# Fitting a minibinder to the Doc toxin

The site on Doc, the bacterial death on curing toxin, posed a mixed chemical problem. Its helices presented aliphatic and aromatic side chains close to acidic and basic ones. A binder had to cover the greasy surface without stripping water from charges it could not pair.

Target sequence: MTVEPRFISWDDALVIHEDSLLNYGGRIGLPHPGHLESALDAPRNLYLYECHEDDDRPAIALLAAAYWVHLALAHAFADGNKRVGFSSAVLFLYTNGYELEIDPDEAYDLGIAVAEREIDRGRLAKRLEPSLTALED

Starting binder, 69 residues: MIDLDVIRRALLLLFRGPFNPEGLRKLRRLIRRRMPDASEEERERLFRRVLRIYRRLREELAKFDPTPD

Computed backbone of the complex, before any changes:
């Protein structure tokens, strides 16, 4: 990537989780804060040490997928972990100048596949990349 | 290109707070602080653009609605 992306912070993740609970219900709580820290570190570490993409689109897709997978599987929160993963990926994309164009049914199916470990972050990134659209004007 | 720094800060401000007149005043103050050399017309255009982008963000977030978790 030619420009360092804006990463999802600890505070961002807490806001995402709170938003999820307000809109969809579920139990409050962050029983495993160390899991949250590790999940948020993973995309940053991926960017620093493993991402060799010159083009922003494939790199952004991979980092968004990393947020989705790592947060969904971290089980940091009492409830809403799958949704926090998806929502963090979407927020990451928007704050870095992209939106995701996929069907709601596909978003759900991908979310289940992530939670059941049927798709990894690399394969998820390849699915997301063609569905990214640069934010206009 | 979108001015990503101002857009990022604005989206997070809207996302973290209630979407009401107080939140909108905070957004206007953020834009004024980050764009001190811009005209009021330019700041108002960015304000409306941020709101359009935020609405699209909310629409995207709603696509993943798994009632059971």
């Amino acid at each position: 990537m030619t420009v360092e992306p804006r990463f999802i912070s600890w505070d961002d993740a807490l806001v995402i989780h709170e938003d999820s609970l307000l809109n969809y219900g579920g139990r409050i709580g962050l029983p495993h804060p160390g899991h949250l820290e590790s999940a948020l570190d993973a995309p940053r570490n991926l960017y620093l040490y493993e991402c060799h993409e010159d083009d922003d689109r494939p790199a952004i897709a991979l980092l968004a997928a990393a947020y989705w997978v790592h947060l969904a599987l971290a089980h940091a929160f009492a409830d809403g972990n799958k949704r926090v993963g998806f929502s963090s990926a979407v927020l990451f994309l928007y704050t870095n100048g992209y939106e995701l164009e996929i069907d709601p049914d596909e978003a759900y199916d991908l979310g289940i596949a992530v939670a059941e470990r049927e798709i990894d972050r690399g394969r998820l990134a390849k699915r997301l990349e063609p569905s990214l659209t640069a934010l206009e004007d | 290109m979108i001015d990503l720094d101002v857009i990022r800060r604005a989206l997070l401000l809207l996302f973290r707070g209630p979407f009401n007149p107080e939140g909108l005043r905070k957004l206007r103050r953020l834009i004024r602080r980050r764009m001190p050399d811009a005209s009021e017309e330019e700041r108002e255009r960015l304000f409306r653009r941020v709101l359009r982008i935020y609405r699209r963000l909310r629409e995207e977030l709603a696509k993943f609605d798994p009632t059971p978790d």

The binder met Doc through its first and third helices and its C-terminal loop. Each mutant was built on, and compared with, the best design so far, called the reference. All structures and effects were computed predictions, with no experimental confirmation.

## R8->K

Binder R8, in helix 1, lay against target R6 and T95 and hydrogen-bonded to N96 and the T95 backbone. Following R8->K, predicted binding was enhanced, and the mutant became the reference.

K8 still touched target T95, but now formed a salt bridge with D12 and a hydrogen bond to the F7 backbone. Binder R16 gave up its own bridge to that aspartate. Lysine's compact charged tip probably fitted this polar spot better.

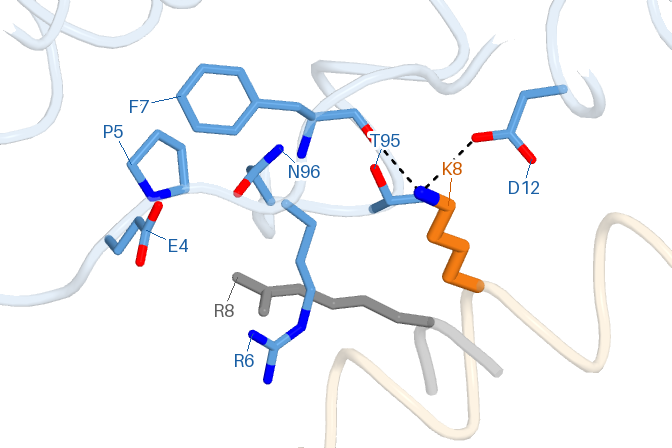
R8->K, with the old side chain gray, the new one orange, and target residues including F7, D12 and T95 blue. Only one of the repeated predictions is pictured each time, with dashes for its possible hydrogen bonds; the discussion ignores those that don't recur across predictions.

## R56->Y

In helix 3, binder R56 formed a salt bridge with target E99 and met Y94 through packing and a backbone hydrogen bond. R56->Y made modelled binding much weaker and was dropped.

The tyrosine only grazed target V90, L100 and I102, while binder L57 and E60 lost contact with target Y94. A rigid, neutral ring apparently could not replace arginine's reach and charge.

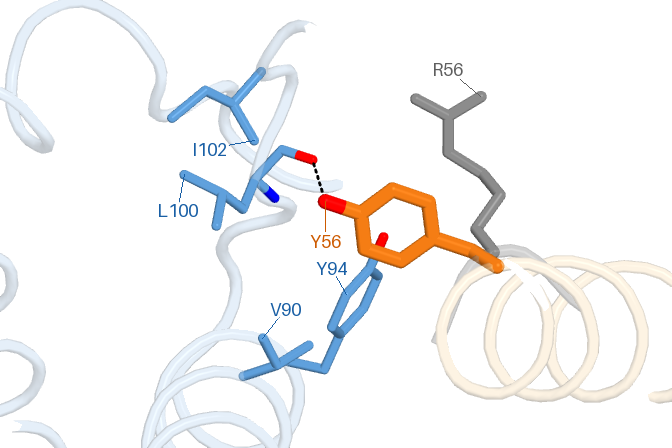
R56->Y near target V90, Y94, L100 and I102, with the old binder overlaid on the new pose.

## F15->L

Binder F15, in helix 1, rested on target V15 and D19. F15->L appeared to improve predicted binding and was carried forward.

Leucine made only light contact with target V15, D19 and L91. Elsewhere, binder D5 gained a salt bridge with target R6, and binder F64 reached target Y108. The smaller side chain may have let the rest of the binder settle more comfortably.

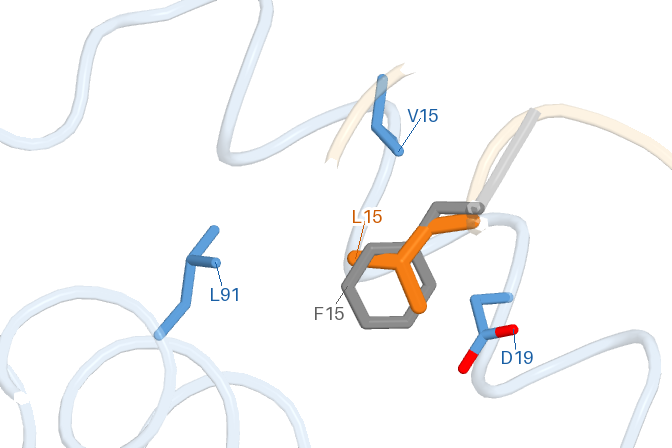
F15->L beside target V15, D19 and L91.

## E60->W + T67->F

Binder E60, in helix 3, touched target Y94 and sat near the like charge of E99, while binder T67, in the terminal loop, brushed target K82. According to the model, E60->W + T67->F likely enhanced binding, and both mutations joined the reference.

W60 nestled among target F86, V90, L100, I102, P104 and A107 and hydrogen-bonded to the I102 backbone. F67 merely skimmed target R83, and binder R56 and L57 lost their hold on target Y94. Filling a hydrophobic pocket while removing a repulsion was a plausible explanation, although neither mutation was tested alone.

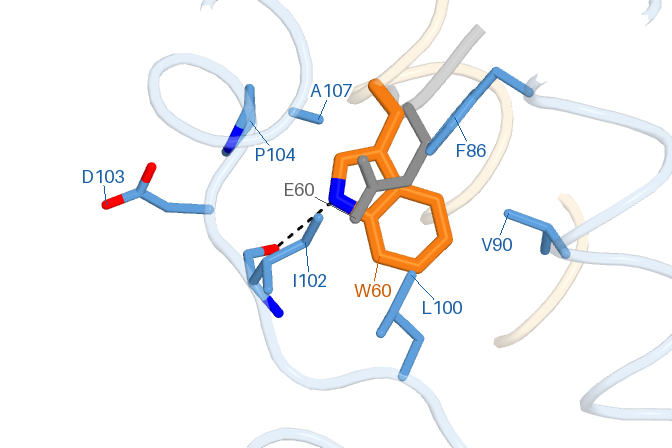
E60->W among target F86, V90, I102 and P104, with the old binder overlaid on the new pose.

## F64->I

Binder F64, in the terminal loop, contacted target R83, F86, A107 and G111. Compared with the reference, F64->I produced roughly equivalent predicted binding and was not adopted.

Isoleucine kept a backbone hydrogen bond to target R83 and the packing against F86 and A107, suggesting that a ring was dispensable here.

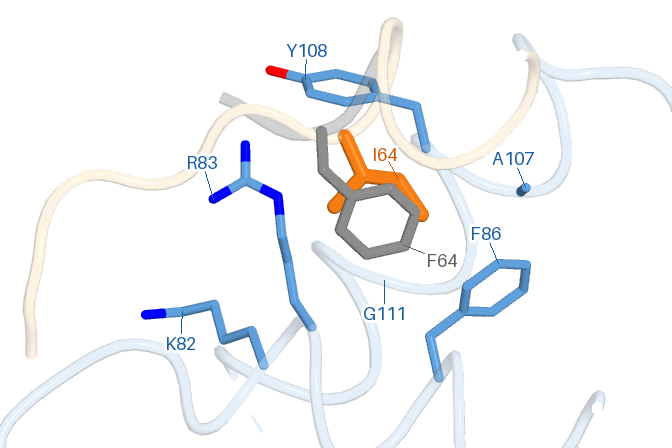
F64->I near target R83, F86 and A107.

## L15->Y

Binder L15 now leaned on target D19. Following L15->Y, predicted binding was sharply reduced, so leucine stayed.

Tyrosine touched target V15, I16 and D19, but binder L12 lost contact with target L91. As with phenylalanine, a bulky ring may have gained local contact at the expense of the overall fit.

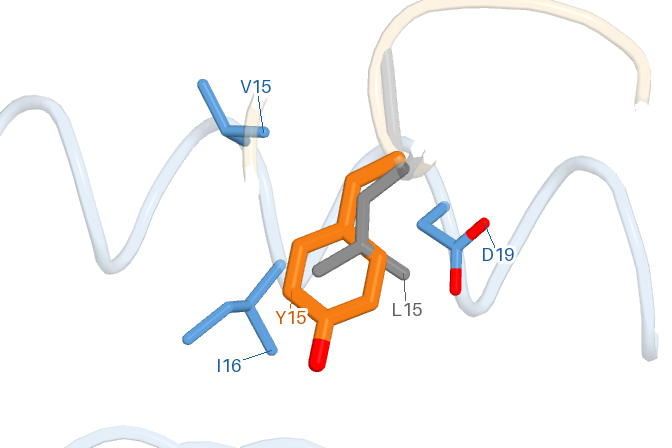
L15->Y beside target V15, I16 and D19.

## R29->E

Binder R29, in helix 2, had no consistent contact with Doc. R29->E made computed binding essentially no different, and the reference stood.

Glutamate also stayed clear of the target, probably explaining why a charge reversal was tolerated, although the bridge from binder D5 to target R6 disappeared.

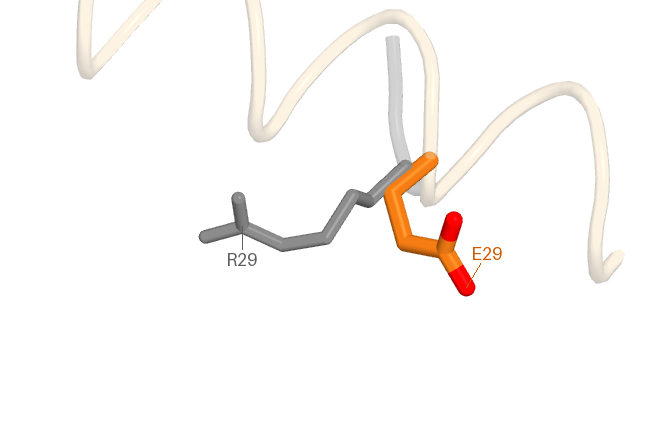
R29->E, with no target residue close enough to be drawn.

## L15->F + I53->Q

Binder L15 touched target D19, and binder I53, in helix 3, lay against target Y94. L15->F + I53->Q appeared to impair modelled binding, and neither was kept.

F15 contacted target V15, I16 and D19, while Q53 stayed on target Y94. Target D19 gained a hydrogen bond from binder Y54 but lost its salt bridge with binder R58. The earlier results made the ring at position 15 a suspect, though this pair could not separate the effects.

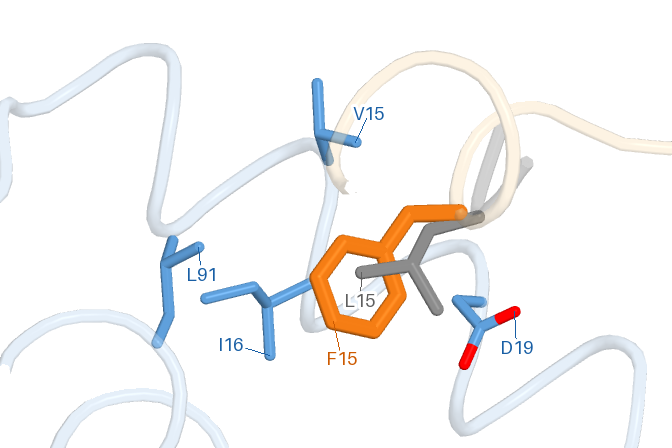
L15->F beside target V15, I16, D19 and L91.

## I53->Q + D69->N

Binder I53 rested on target Y94, whereas the binder's terminal D69 had no stable partner. By the model's account, I53->Q + D69->N likely had no effect on binding, and the reference remained.

Q53 preserved the contact with target Y94, and N69 reached target D79 and hydrogen-bonded to N81 and K82. Such bonds on a chain end may barely repay the cost of ordering it. Glutamine seemed tolerable at position 53, unless the mutations offset each other.

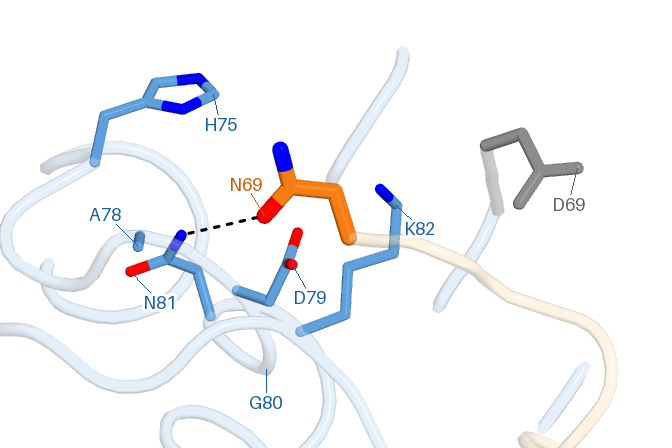
D69->N near target D79, N81 and K82, with the old binder overlaid on the new pose.

## P66->N

Binder P66, in the terminal loop, lightly touched target Y24 and R83. Relative to the reference, P66->N produced comparable predicted binding and was set aside.

Asparagine only brushed target Y108, so neither residue seemed to contribute much.

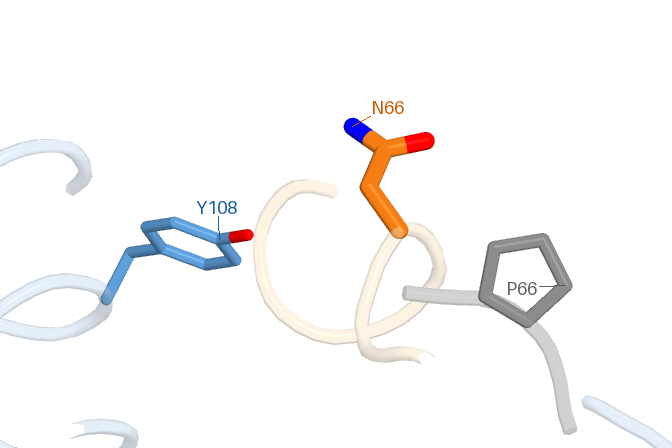
P66->N near target Y108, with the old binder overlaid on the new pose.

## K63->G

At the end of helix 3, binder K63 lay along target P104, D105 and Y108, forming a salt bridge with D105. Following K63->G, computed binding was essentially unaltered, and lysine stayed.

Glycine retained just a glancing contact with target Y108, while binder L57 gained one with target S87. The lost bridge may have been worth little, as is common when water competes for the charges.

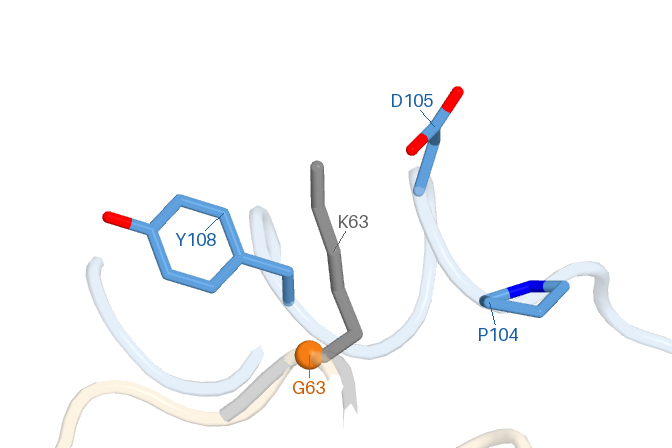
K63->G beside target P104, D105 and Y108.

## L11->H + D69->N

Binder L11, in helix 1, contacted target L91, while binder D69 lacked a lasting contact. L11->H + D69->N made no appreciable difference to predicted binding and was not retained.

H11 lay against target L91 and Y94, and N69 against target D79. Binder L12 and L57 lost contacts with target D12 and V90, respectively, so gains and losses may have balanced.

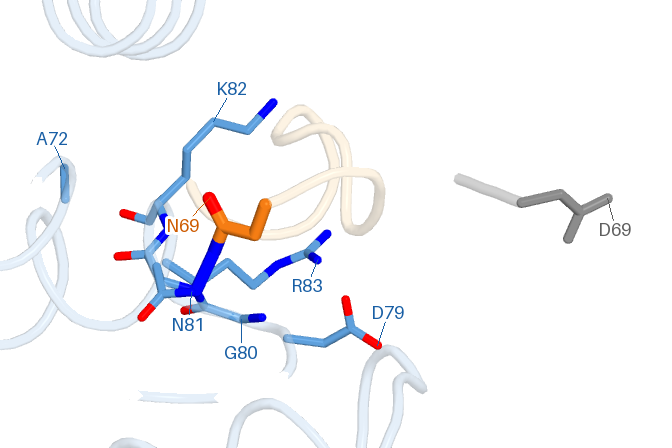
D69->N near target D79, N81 and K82, with the old binder overlaid on the new pose.

## F64->L

Binder F64 spread its ring across target R83, F86, A107 and G111. F64->L appeared to have no effect on modelled binding, so phenylalanine remained.

Leucine touched target F86 and Y108 without the backbone hydrogen bond to R83. Hydrophobic cover of F86, shared with isoleucine, may have been sufficient.

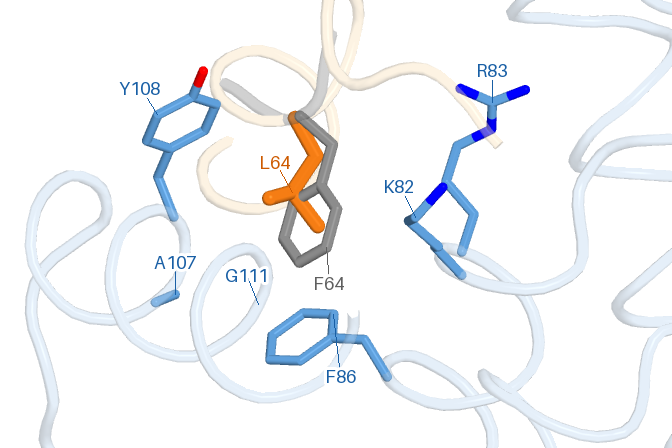
F64->L near target R83, F86 and Y108.

## R58->Y

Binder R58, in helix 3, formed a salt bridge with target D19. The model indicated that R58->Y likely diminished binding, and arginine was kept.

Tyrosine lay against target N23 and Y24 instead. That packing apparently could not make up for leaving target D19 without its positive partner.

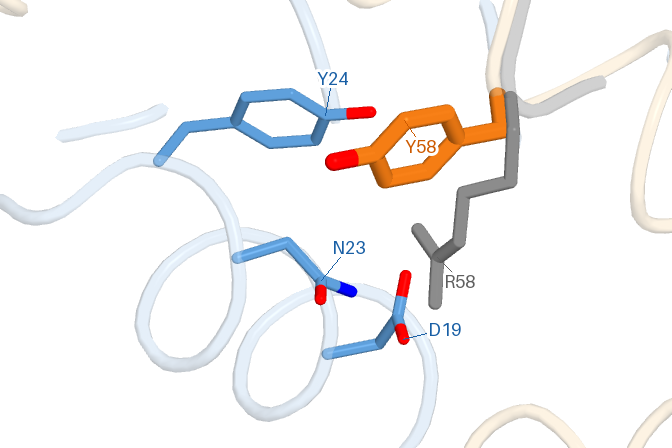
R58->Y near target D19, N23 and Y24.

## A62->G

Binder A62, in helix 3, just reached target Y24. Against the reference, A62->G produced about equivalent computed binding and was not taken up.

Glycine grazed the same residue, suggesting that the methyl group added little.

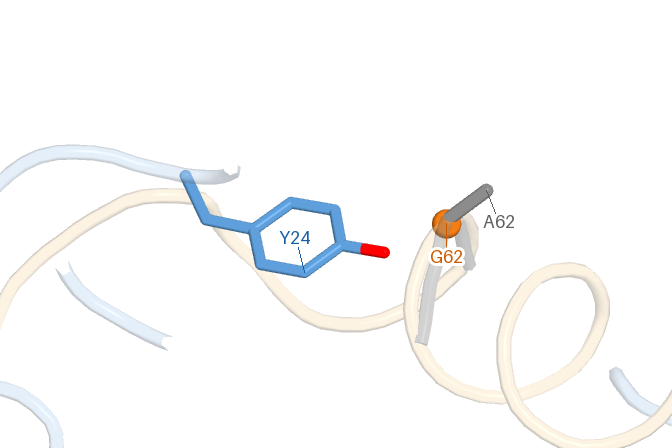
A62->G beside target Y24.

## L4->H

Binder L4, early in helix 1, was tucked against target R6, T95, N96 and G97. Following L4->H, predicted binding was reduced, and the mutant was discarded.

Histidine held only target T95 and G97, and binder I2 lost contact with target L135. The flat, polar ring probably fitted this niche less snugly than leucine.

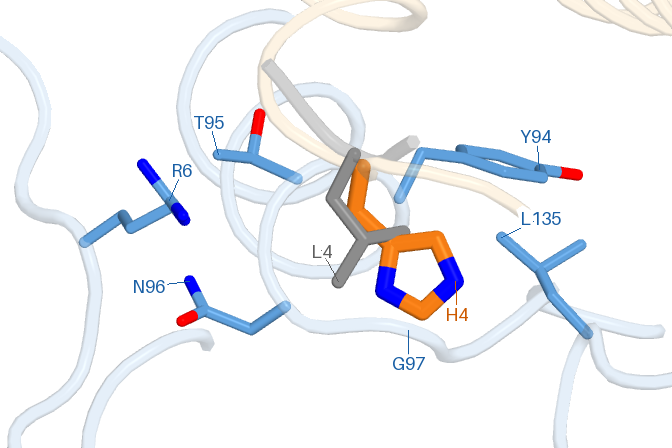
L4->H near target R6, T95, N96 and G97.

## F64->Y

Binder F64 sat against target R83, F86, A107 and G111. F64->Y made modelled binding neither clearly stronger nor weaker, leaving the reference in place.

Tyrosine added a hydrogen bond to target W68 and contacts with K82 and Y108, while binder D65 lost its backbone hydrogen bond to target R83. The position seemed to accept varied large side chains that covered target F86.

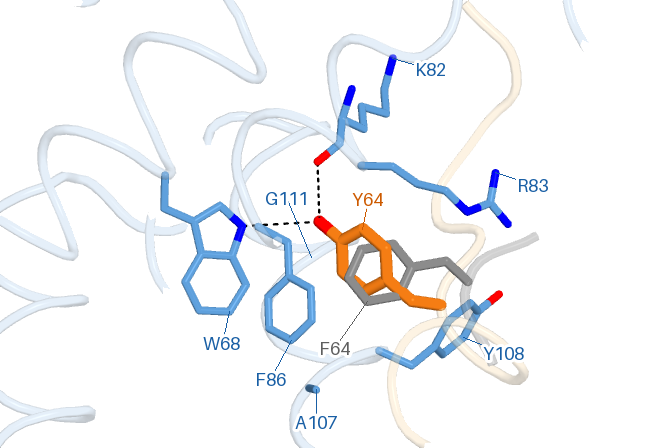
F64->Y among target W68, K82, R83, F86 and Y108.

## L15->R

Binder L15 lay against the acidic target residue D19. L15->R appeared to impair predicted binding severely and was rejected.

Arginine formed no salt bridge with target D19 and touched L22 instead. Binder L4 traded target R6 and T95 for D12 and L91, suggesting that helix 1 had shifted. Like the aromatic rings, arginine was probably too large here.

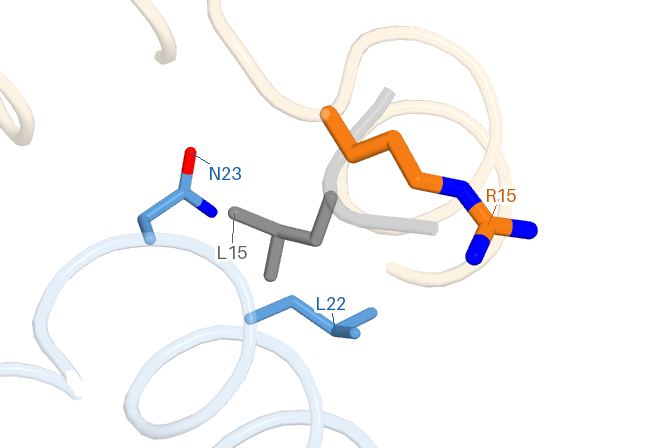
L15->R near target L22 and N23, with the old binder overlaid on the new pose.

## R8->K + F15->L + E60->W + T67->F

The best design combined these four mutations. Its interface was confidently modelled, and its predicted binding was far better than that of the starting binder.

Final sequence: MIDLDVIKRALLLLLRGPFNPEGLRKLRRLIRRRMPDASEEERERLFRRVLRIYRRLREWLAKFDPFPD

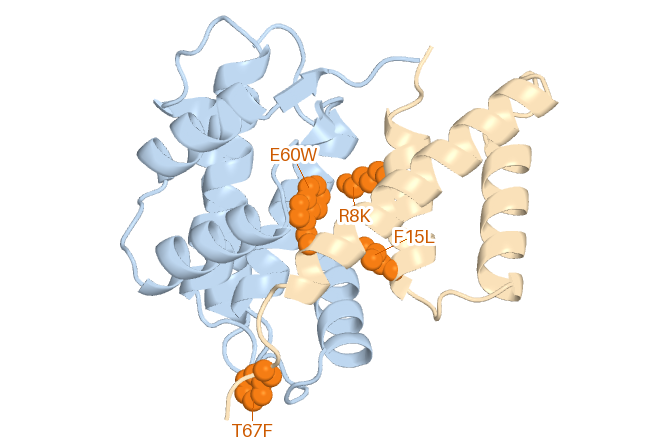
The final complex, with the target pale blue, the binder pale orange and the mutated side chains as orange spheres.

## What Doc wanted from a binder

Along binder helix 1, the predictions favored leucine over histidine at position 4 and lysine at position 8, paired with target D12. Position 15 did best with leucine, whereas aromatic rings and arginine were choices to avoid.

In helix 3, they favored arginine at position 58, opposite target D19, and tryptophan at position 60, in the hydrophobic pocket around target F86, V90 and I102, although W60 was only assessed together with binder F67. Tyrosine was disfavored in place of binder R58, and also of R56 when tested before W60 arrived.

The end of the binder was more forgiving. Position 64 accepted phenylalanine, isoleucine, leucine or tyrosine, and the mutants involving positions 62, 63, 66 and 69 changed little. Overall, the predictions favored a filled hydrophobic pocket, positive partners for target D12 and D19, and restraint in side-chain size beside target V15.